# Substitutions in a nanobody against a thioredoxin family protein

The target was a thioredoxin family protein from Mycoplasmatota.

Target sequence: MSTKIKETTKSGIFPAITNDKQALVVFHQKNCGACIMLEPVLEKLVEKKDVVVYKVDIHNDMEYTREVGIQGTPTILVYEFGKLVNTLVGYRSLDQLLKAL

Starting nanobody, numbered sequentially along the chain: QVQLVESGGGLVQAGGSLRLSCAASGSTDNIGLIGWYRQAPGKQRELVAAIVSGRIKSYADSVKGRFTISRGNAKNTVYLQMNSLSVEDTAVYYCAAIRLDSQRVSSFGPDYDYWGQGTQVTVSS

The two are predicted to dock like this:
């Protein structure tokens, strides 16, 4: 089964993200209730839209997390062909995500 | 408002089992996630398990295969079945909830809309 949601680090995102029409980079962590609540939203999103989701556990890539300046999770970076076009901090519903894409 | 009441804590021998209950009352239609956290003396509160929309389950690595979160037949009740308990599971267990419309961010502490009072679980060797 192919999946459009990938748990990864920075090296698994770049340069691959330049080939994605739309992509999200989602920073998360294990003790994060809002991150857990976001998971089924991301599953529904990839069913409805041609979008790739790269998930980064902040503790598994602290250098990238610091480079981006993440101050809380979840943080959702919206990319179009490898260009950052929006940043969403905090939980979003499916409707809210769709409006932000 | 939502009130969360935990029950089912107590003393149990290592290898034993306990079932915790979290009863939610009040305006519960807008709850998106109910989770269990625990806090041992001198430690930070840590996530144990969570259930999203009454169906989707998540677990801390330390409890996978031993603990099960589930929704009860009674409305607005969530259970934590804890099997194969060890002394490291000794803690106060808290139920917590996040509203569906919350734009919450977690940085260095749990940031939940509602918390219960906690129930003590003590595992003897």
């Amino acid at each position: 089964m192919s999946t459009k949601i990938k748990e990864t680090t920075k090296s698994g995102i770049f340069p691959a993200i330049t080939n994605d029409k739309q992509a999200l980079v989602v920073f998360h962590q294990k003790n994060c209730g809002a991150c857990i609540m976001l998971e089924p939203v991301l599953e529904k999103l990839v069913e409805k839209k041609d979008v790739v989701v790269y998930k980064v556990d902040i503790h598994n890539d602290m250098e990238y997390t610091r480079e981006v300046g993440i101050q809380g999770t979840p943080t959702i970076l919206v990319y179009e062909f490898g260009k950052l076009v929006n940043t969403l901090v905090g939980y979003r519903s499916l409707d809210q995500l769709l409006k932000a894409l | 408002q939502v009130q969360l009441v935990e029950s089912g804590g107590g003393l149990v021998q290592a290898g034993g089992s306990l079932r915790l209950s979290c009863a939610a009352s009040g305006s519960t239609d807008n709850i998106g996630l109910i989770g269990w956290y625990r806090q041992a003396p001198g430690k930070q509160r840590e996530l144990v398990a969570a259930i999203v929309s009454g169906r989707i389950k998540s677990y801390a690595d330390s409890v996978k295969g031993r603990f099960t979160i589930s929704r009860g037949n009674a409305k607005n009740t969530v259970y934590l079945q804890m099997n194969s308990l060890s002394v490291e599971d000794t803690a106060v267990y808290y139920c917590a909830a996040i509203r569906l419309d919350s734009q919450r961010v977690s940085s260095f502490g749990p940031d939940y809309d509602y918390w219960g009072q906690g129930t003590q679980v003590t595992v003897s060797s």

Every structure and binding outcome here is a prediction, with no experimental measurement behind it.

## The CDR loops and the target's helix

The first design changed serine 58 to asparagine in the binder's CDR2, where the serine rested against target Ile36. Predicted binding was essentially unchanged, and the starting design was kept. Asn58 also lay against Ile36, suggesting that either small polar side chain could serve.

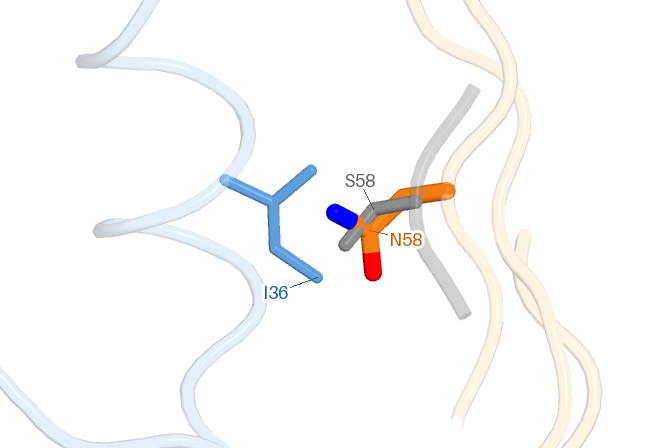
Serine 58 (gray) to asparagine (orange), with target Ile36 (blue). Dashes in these pictures mark polar contacts in a single prediction; some don't hold up in repeat predictions, and the text doesn't count them.

Next came leucine 33 to methionine in CDR1, with leucine 100 to phenylalanine and serine 106 to asparagine in CDR3. Binder Leu33 packed against Gly33, Ile36 and Met37 of the target's helix, while Leu100 grazed target Tyr91. Ser106 lay against target Cys32, and its backbone hydrogen-bonded to target Gln29 and Thr73. Predicted affinity fell. The binder could not be placed reliably, so the cause remained unclear.

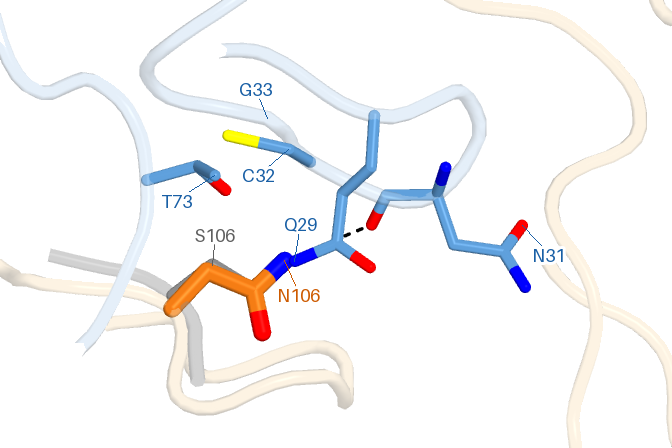
Serine 106 to asparagine, with target Gln29, Asn31, Cys32, Gly33 and Thr73.

Another design combined glycine 32 to glutamine, leucine 33 to glutamate and valine 105 to isoleucine. In CDR1, Gly32 brushed target Met37 and Leu33 covered the helix; in CDR3, Val105 met target Gly72 and Val89. Predicted affinity decreased sharply, and no dependable complex emerged. Burying a charge against the nonpolar helix was a plausible cost, though glutamate was not tested alone.

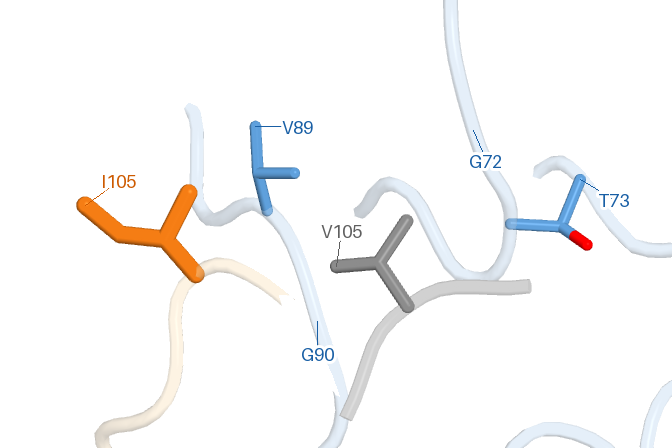
Valine 105 to isoleucine, overlaid on the earlier pose, with target Gly72, Thr73, Val89 and Gly90.

## CDR3 and its neighbors

Within CDR3, leucine 100 to glutamate came with phenylalanine 108 to asparagine and tyrosine 112 to leucine. Leu100 had grazed target Tyr91, Phe108 had no consistent partner, and Tyr112 had rested on target Gly33. Predicted affinity rose, making this the best design so far, and all three substitutions were carried forward.

Glu100 only skimmed target Met37 and Tyr91, while Asn108 and Leu112 made no lasting contact. In the binder's framework, Tyr37 gained a hydrogen bond to the backbone of target Gly33, but Leu47 stopped packing against target Asn31; binder Ala50 and Ser58 also loosened from target Ile36. Removing exposed hydrophobic groups may have helped, but no single substitution could be credited.

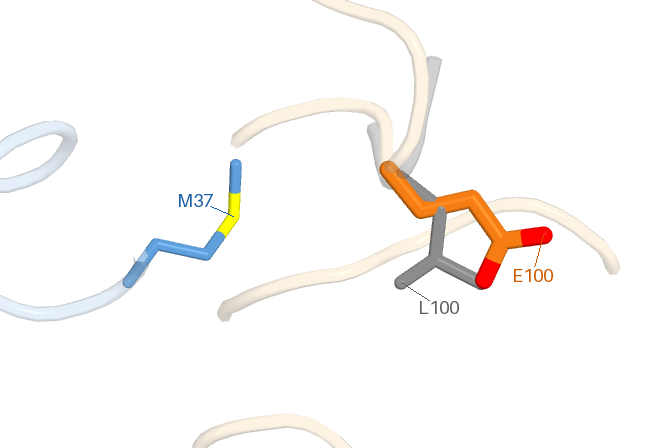
Leucine 100 to glutamate, with target Met37.

Serine 107 to threonine altered a CDR3 residue that lightly touched target Gln29, Gln71 and Gly72. The predicted effect was about neutral, so serine stayed. Threonine made the same glancing contacts, and its extra methyl group apparently added little.

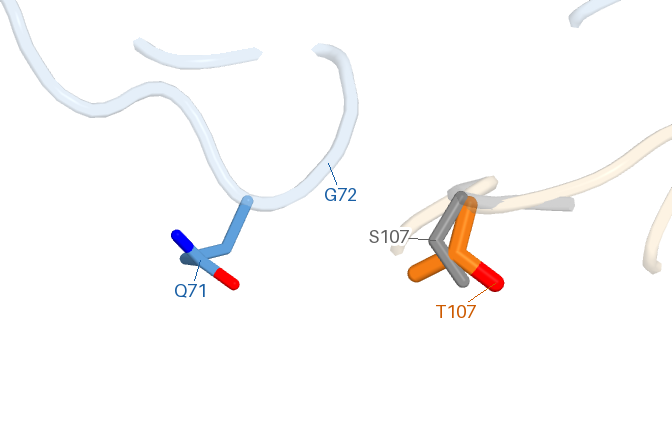
Serine 107 to threonine, with target Gln71 and Gly72.

The following design changed glycine 32 to leucine, isoleucine 98 to threonine and serine 106 to tyrosine. Gly32 bordered target Met37, Ile98 in CDR3 packed against target Gly33 and Met37, and Ser106 held target Gln29, Cys32 and Thr73. Predicted binding was greatly reduced. Without a trustworthy pose, crowding by the larger residues and weaker nonpolar packing at position 98 were only candidate explanations.

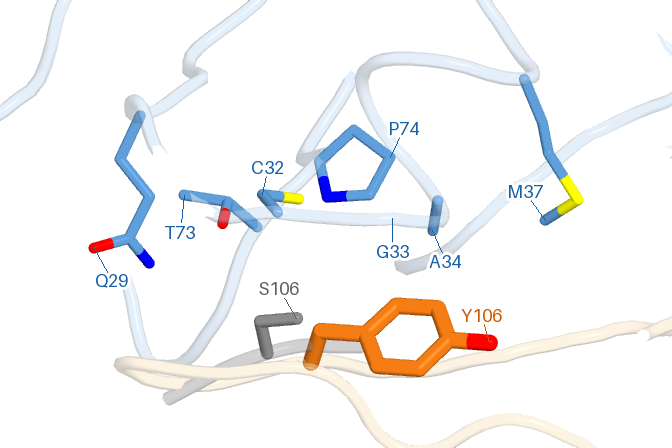
Serine 106 to tyrosine, with target Gln29, Cys32, Gly33, Ala34, Met37, Thr73 and Pro74.

Glutamine 103 to tyrosine was paired with arginine 104 to tyrosine in CDR3. Gln103 skimmed target Val89 through Arg92 and Gln96, while Arg104 shared a backbone hydrogen bond with target Tyr91. The predicted effect was strongly negative. The binder's placement became uncertain, perhaps because adjacent aromatic rings did not fit this stretch of loop.

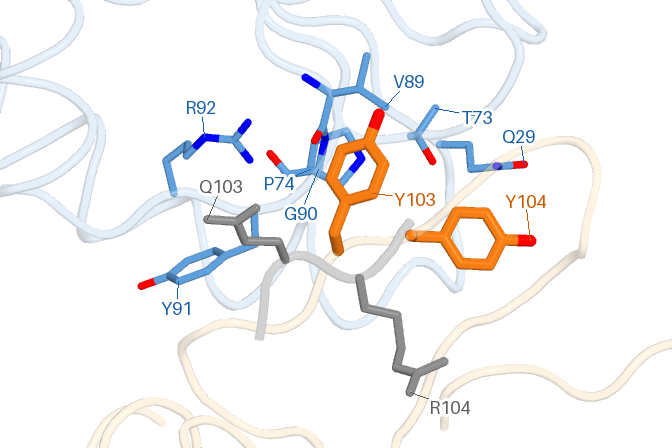
Glutamine 103 and arginine 104 to tyrosine, overlaid on the earlier pose, with target Gln29, Thr73, Pro74 and Val89 through Arg92.

Serine 102 to glycine removed a CDR3 side chain at a position in faint contact with target Tyr91. Predicted affinity decreased. Gly102 still grazed Tyr91, but binder Val105 lost its packing against target Thr73. Glycine permits more backbone conformations, so a looser loop may have disturbed this contact farther along.

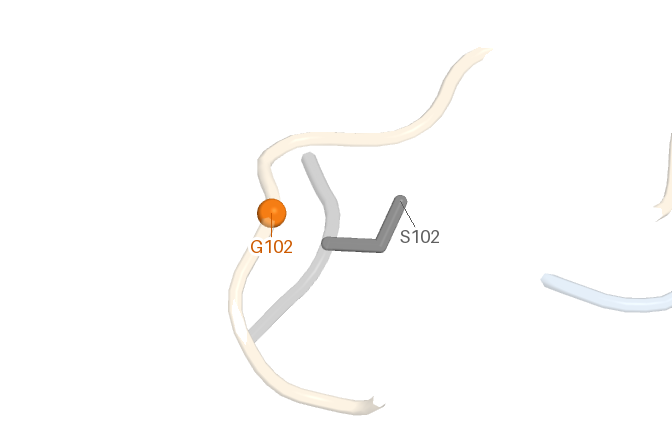
Serine 102 to glycine, with no target residue near enough to show.

## CDR2 and CDR3 around target Ile36 and Met37

Valine 52 to methionine and serine 58 to methionine, both in CDR2, were combined with serine 102 to glycine. Val52 sat against target Ile36, Met37 and Pro40; Ser58 brushed target Ile36, and Ser102 target Tyr91. Predicted affinity fell steeply, with no reliable pose. Because Gly102 alone had cost less, one or both methionines probably added to the loss, perhaps by crowding the helix.

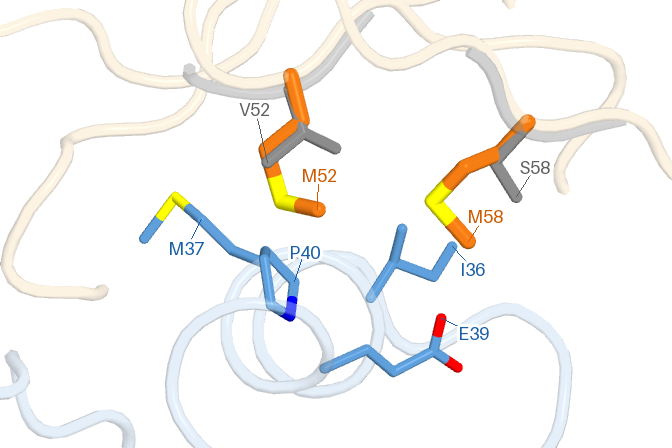
Valine 52 and serine 58 to methionine, overlaid on the earlier pose, with target Ile36, Met37, Glu39 and Pro40.

Serine 58 to asparagine returned alongside arginine 104 to lysine. Ser58 only brushed target Ile36, and Arg104 made the backbone bond to target Tyr91. Predicted binding was improved, and both substitutions entered the best design so far.

Asn58 packed against Ile36, and binder Leu47 regained its packing on target Asn31. Lys104 lost the Tyr91 bond and just reached target Ala34, while binder Ile98 and Val105 stopped packing against target Gly33 and Val89, respectively. Asn58 had been neutral in the starting design, so the gain could have come from lysine, from asparagine in its altered surroundings, or from both.

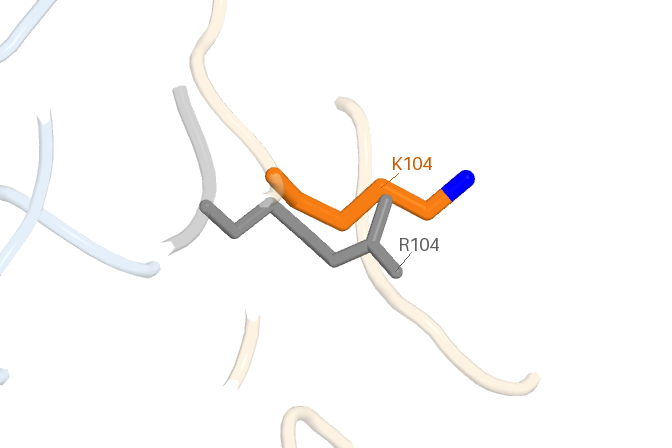
Arginine 104 to lysine, with no target residue near enough to show.

The next design carried glycine 32 to alanine, arginine 99 to tryptophan and valine 105 to alanine. Gly32 and CDR3's Arg99 lay at the edge of target Met37, and Val105 packed against target Gly72 and Thr73. A large decrease in predicted affinity followed. The complex was too uncertain to read, although added bulk near Met37 or the shorter side chain at 105 could have contributed.

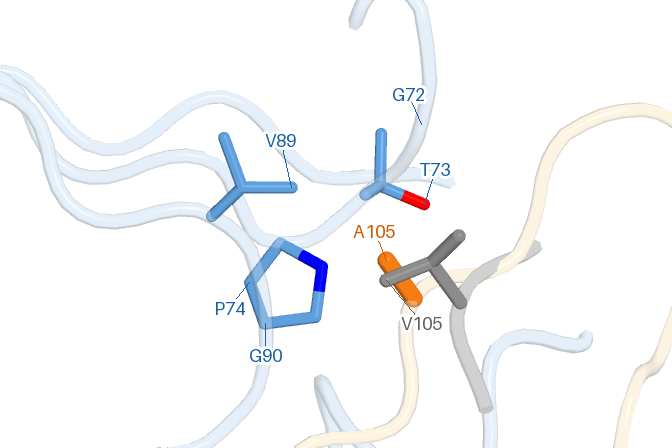
Valine 105 to alanine, with target Gly72, Thr73, Pro74, Val89 and Gly90.

Isoleucine 98 to leucine changed a residue resting on target Ala34 and Met37. Predicted affinity increased, and this became the best design so far. Leu98 kept those contacts and also reached target Gly33. Leucine is the same size as isoleucine but branches one carbon farther from the backbone, which probably fitted the helix surface more closely.

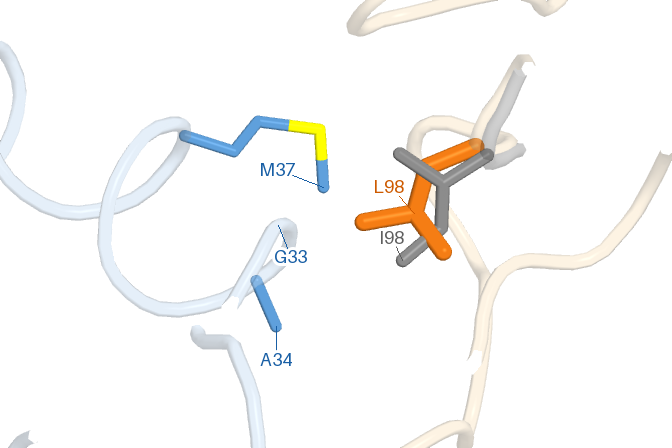
Isoleucine 98 to leucine, with target Gly33, Ala34 and Met37.

## CDR3 along the target's loops

Glycine 32 to isoleucine came with glutamate 100 to aspartate and serine 107 to glycine. The old contacts were all light: Gly32 with target Met37, Glu100 with target Met37 and Tyr91, and Ser107 with target Gln29, Gln71 and Gly72. Predicted binding was much reduced. Ile32 now packed against Met37, Asp100 grazed only Tyr91, and the Gly107 backbone bonded to Gln29. These mostly closer contacts did not explain the loss.

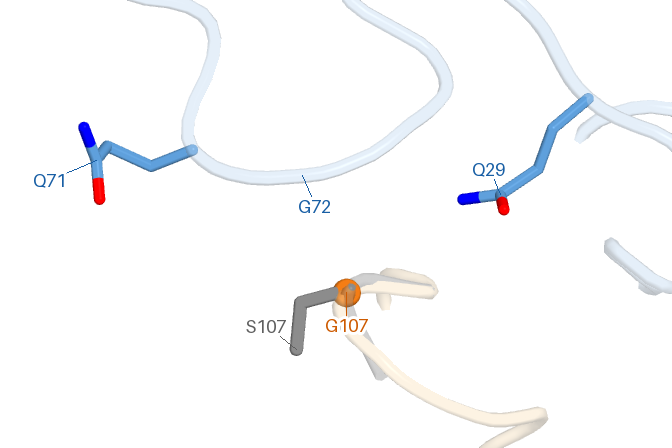
Serine 107 to glycine, with target Gln29, Gln71 and Gly72.

Another CDR3 design changed arginine 99 to lysine, serine 106 to arginine and serine 107 to asparagine. Arg99 brushed target Met37, Ser106 held target Gln29, Cys32 and Thr73, and Ser107 skimmed target Gln29, Gln71 and Gly72. The predicted effect was negative.

Lys99 still brushed Met37, and Asn107 grazed only Gln71. Arg106 added packing against target Gln29 and Asn31 but kept only part of the hydrogen bonding to Thr73, and binder Leu98 slipped off target Gly33. Accommodating the long arginine may have shifted the loop.

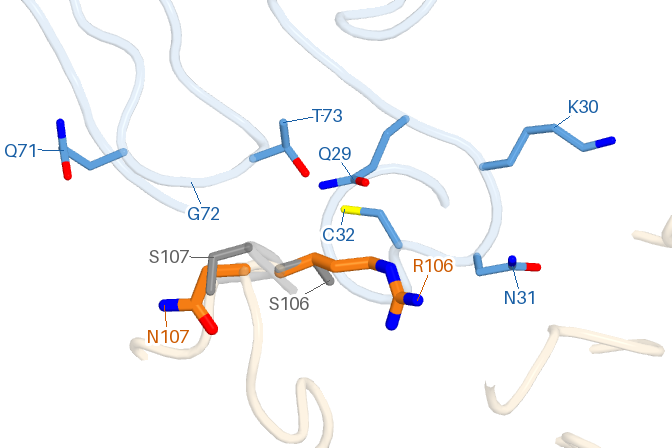
Serine 106 to arginine and serine 107 to asparagine, with target Gln29 through Cys32 and Gln71 through Thr73.

Lysine 104 to alanine shortened a residue that just reached target Ala34. Predicted affinity fell. Ala104 restored the backbone bond to target Tyr91 and binder Gln103 packed against target Arg92, but binder Ser106 lost its bond to target Gln29. That exchange may have been unfavorable, suggesting that the Tyr91 bond was not decisive.

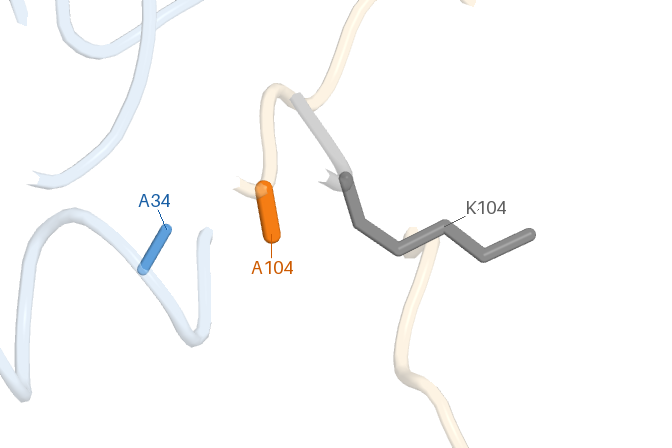
Lysine 104 to alanine, with target Ala34.

## CDR1 against the helix

Leucine 33 to tyrosine replaced the binder side chain covering target Gly33, Ile36 and Met37. Predicted affinity decreased greatly. Tyr33 touched the same residues, but binder Tyr37 lost both its hydrogen bond and its packing with target Asn31. The larger ring probably pushed this part of the framework away from the target.

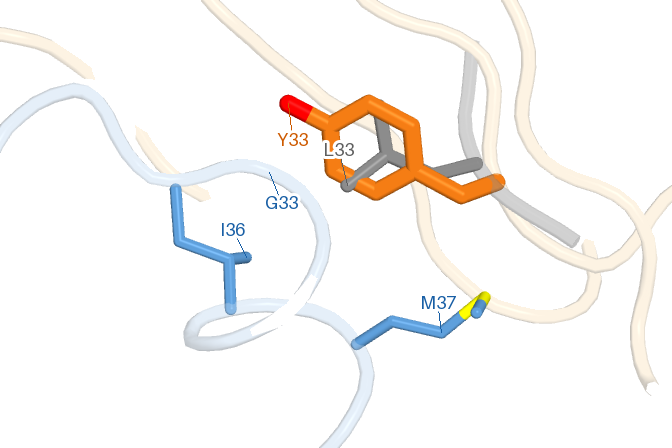
Leucine 33 to tyrosine, with target Gly33, Ile36 and Met37.

Leucine 33 to tryptophan was joined by lysine 104 to methionine and serine 106 to leucine. Leu33 covered the helix, Lys104 grazed target Ala34, and Ser106 lay against target Cys32 while bonding to Gln29 and Thr73. The predicted effect was strongly negative, and the binder had no well-defined position. Extra bulk at the close contacts of 33 and 106 was a possible cause.

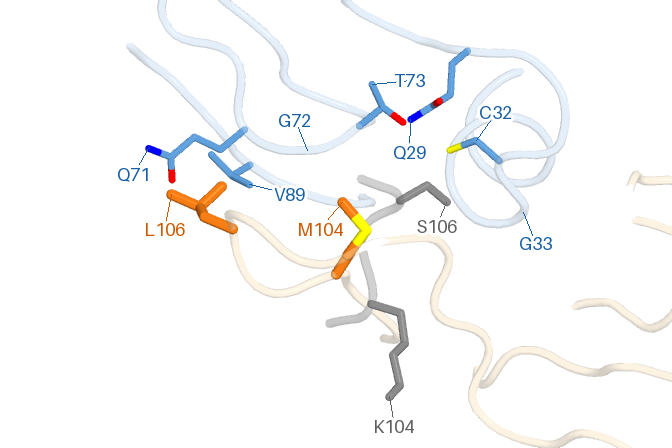
Serine 106 to leucine and lysine 104 to methionine, with target Gln29, Cys32, Gly33, Gln71 through Thr73 and Val89.

Leucine 33 to phenylalanine came with valine 105 to alanine and serine 106 to glycine. Leu33 rested on the helix, Val105 on target Gly72 and Thr73, and Ser106 among target Gln29, Cys32 and Thr73. Predicted binding was reduced.

Phe33 kept the helix contacts, but Ala105 lost Thr73, and Gly106 held Thr73 while losing Gln29 and Cys32. Binder Val52 traded target Ile36 for Pro40, and Lys104 formed the backbone bond to target Tyr91. The smaller CDR3 residues may have left the interface underfilled, though their effect could not be separated from phenylalanine's.

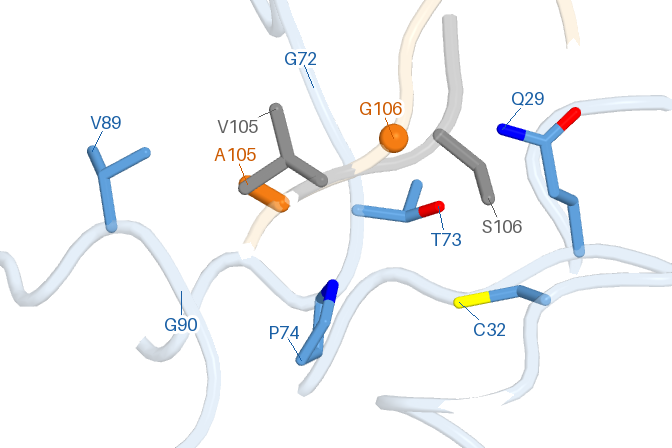
Serine 106 to glycine and valine 105 to alanine, with target Gln29, Cys32, Gly72 through Pro74, Val89 and Gly90.

## The whole interface

The best design overall arose when isoleucine 98 to leucine joined the earlier Asn58, Glu100, Lys104, Asn108 and Leu112. Its predicted affinity was far above that of the starting design, and its interface was modelled with confidence.

Final sequence: QVQLVESGGGLVQAGGSLRLSCAASGSTDNIGLIGWYRQAPGKQRELVAAIVSGRIKNYADSVKGRFTISRGNAKNTVYLQMNSLSVEDTAVYYCAALREDSQKVSSNGPDLDYWGQGTQVTVSS

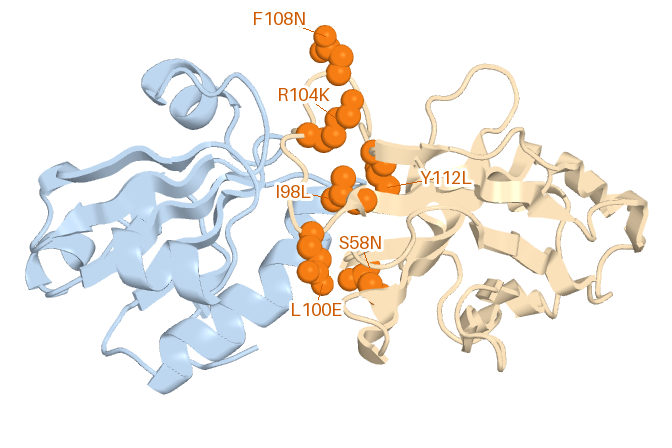
The final complex, with the target pale blue, the binder pale orange and side chains that differ from the start as orange spheres.

Against the target's helix, from Gly33 to Pro40, the predictions favored medium-sized aliphatic side chains: binder Leu33, Val52, Ile56 and Leu98, with Asn58 beside target Ile36. Shape mattered as well as hydrophobicity, since leucine outperformed isoleucine at 98 and tyrosine at 33. Framework Tyr37 and Leu47 supported this patch by hydrogen-bonding to target Asn31.

Along the target's loops, they favored binder Val105 against target Gly72 and Thr73, and a small serine at 106 that fitted beside target Cys32 while its backbone bonded to Gln29 and Thr73. Nearby in the binder, lysine was preferred to alanine at 104, and serine to glycine at 102.

The predictions argued against aromatic or charged residues at binder position 33, enlarging Gly32, and replacing Val105 or Ser106, although most of that evidence came from combined substitutions. Above all, they favored side chains that covered the helix closely while leaving the hydrogen bonds to target Gln29, Asn31 and Thr73 in place.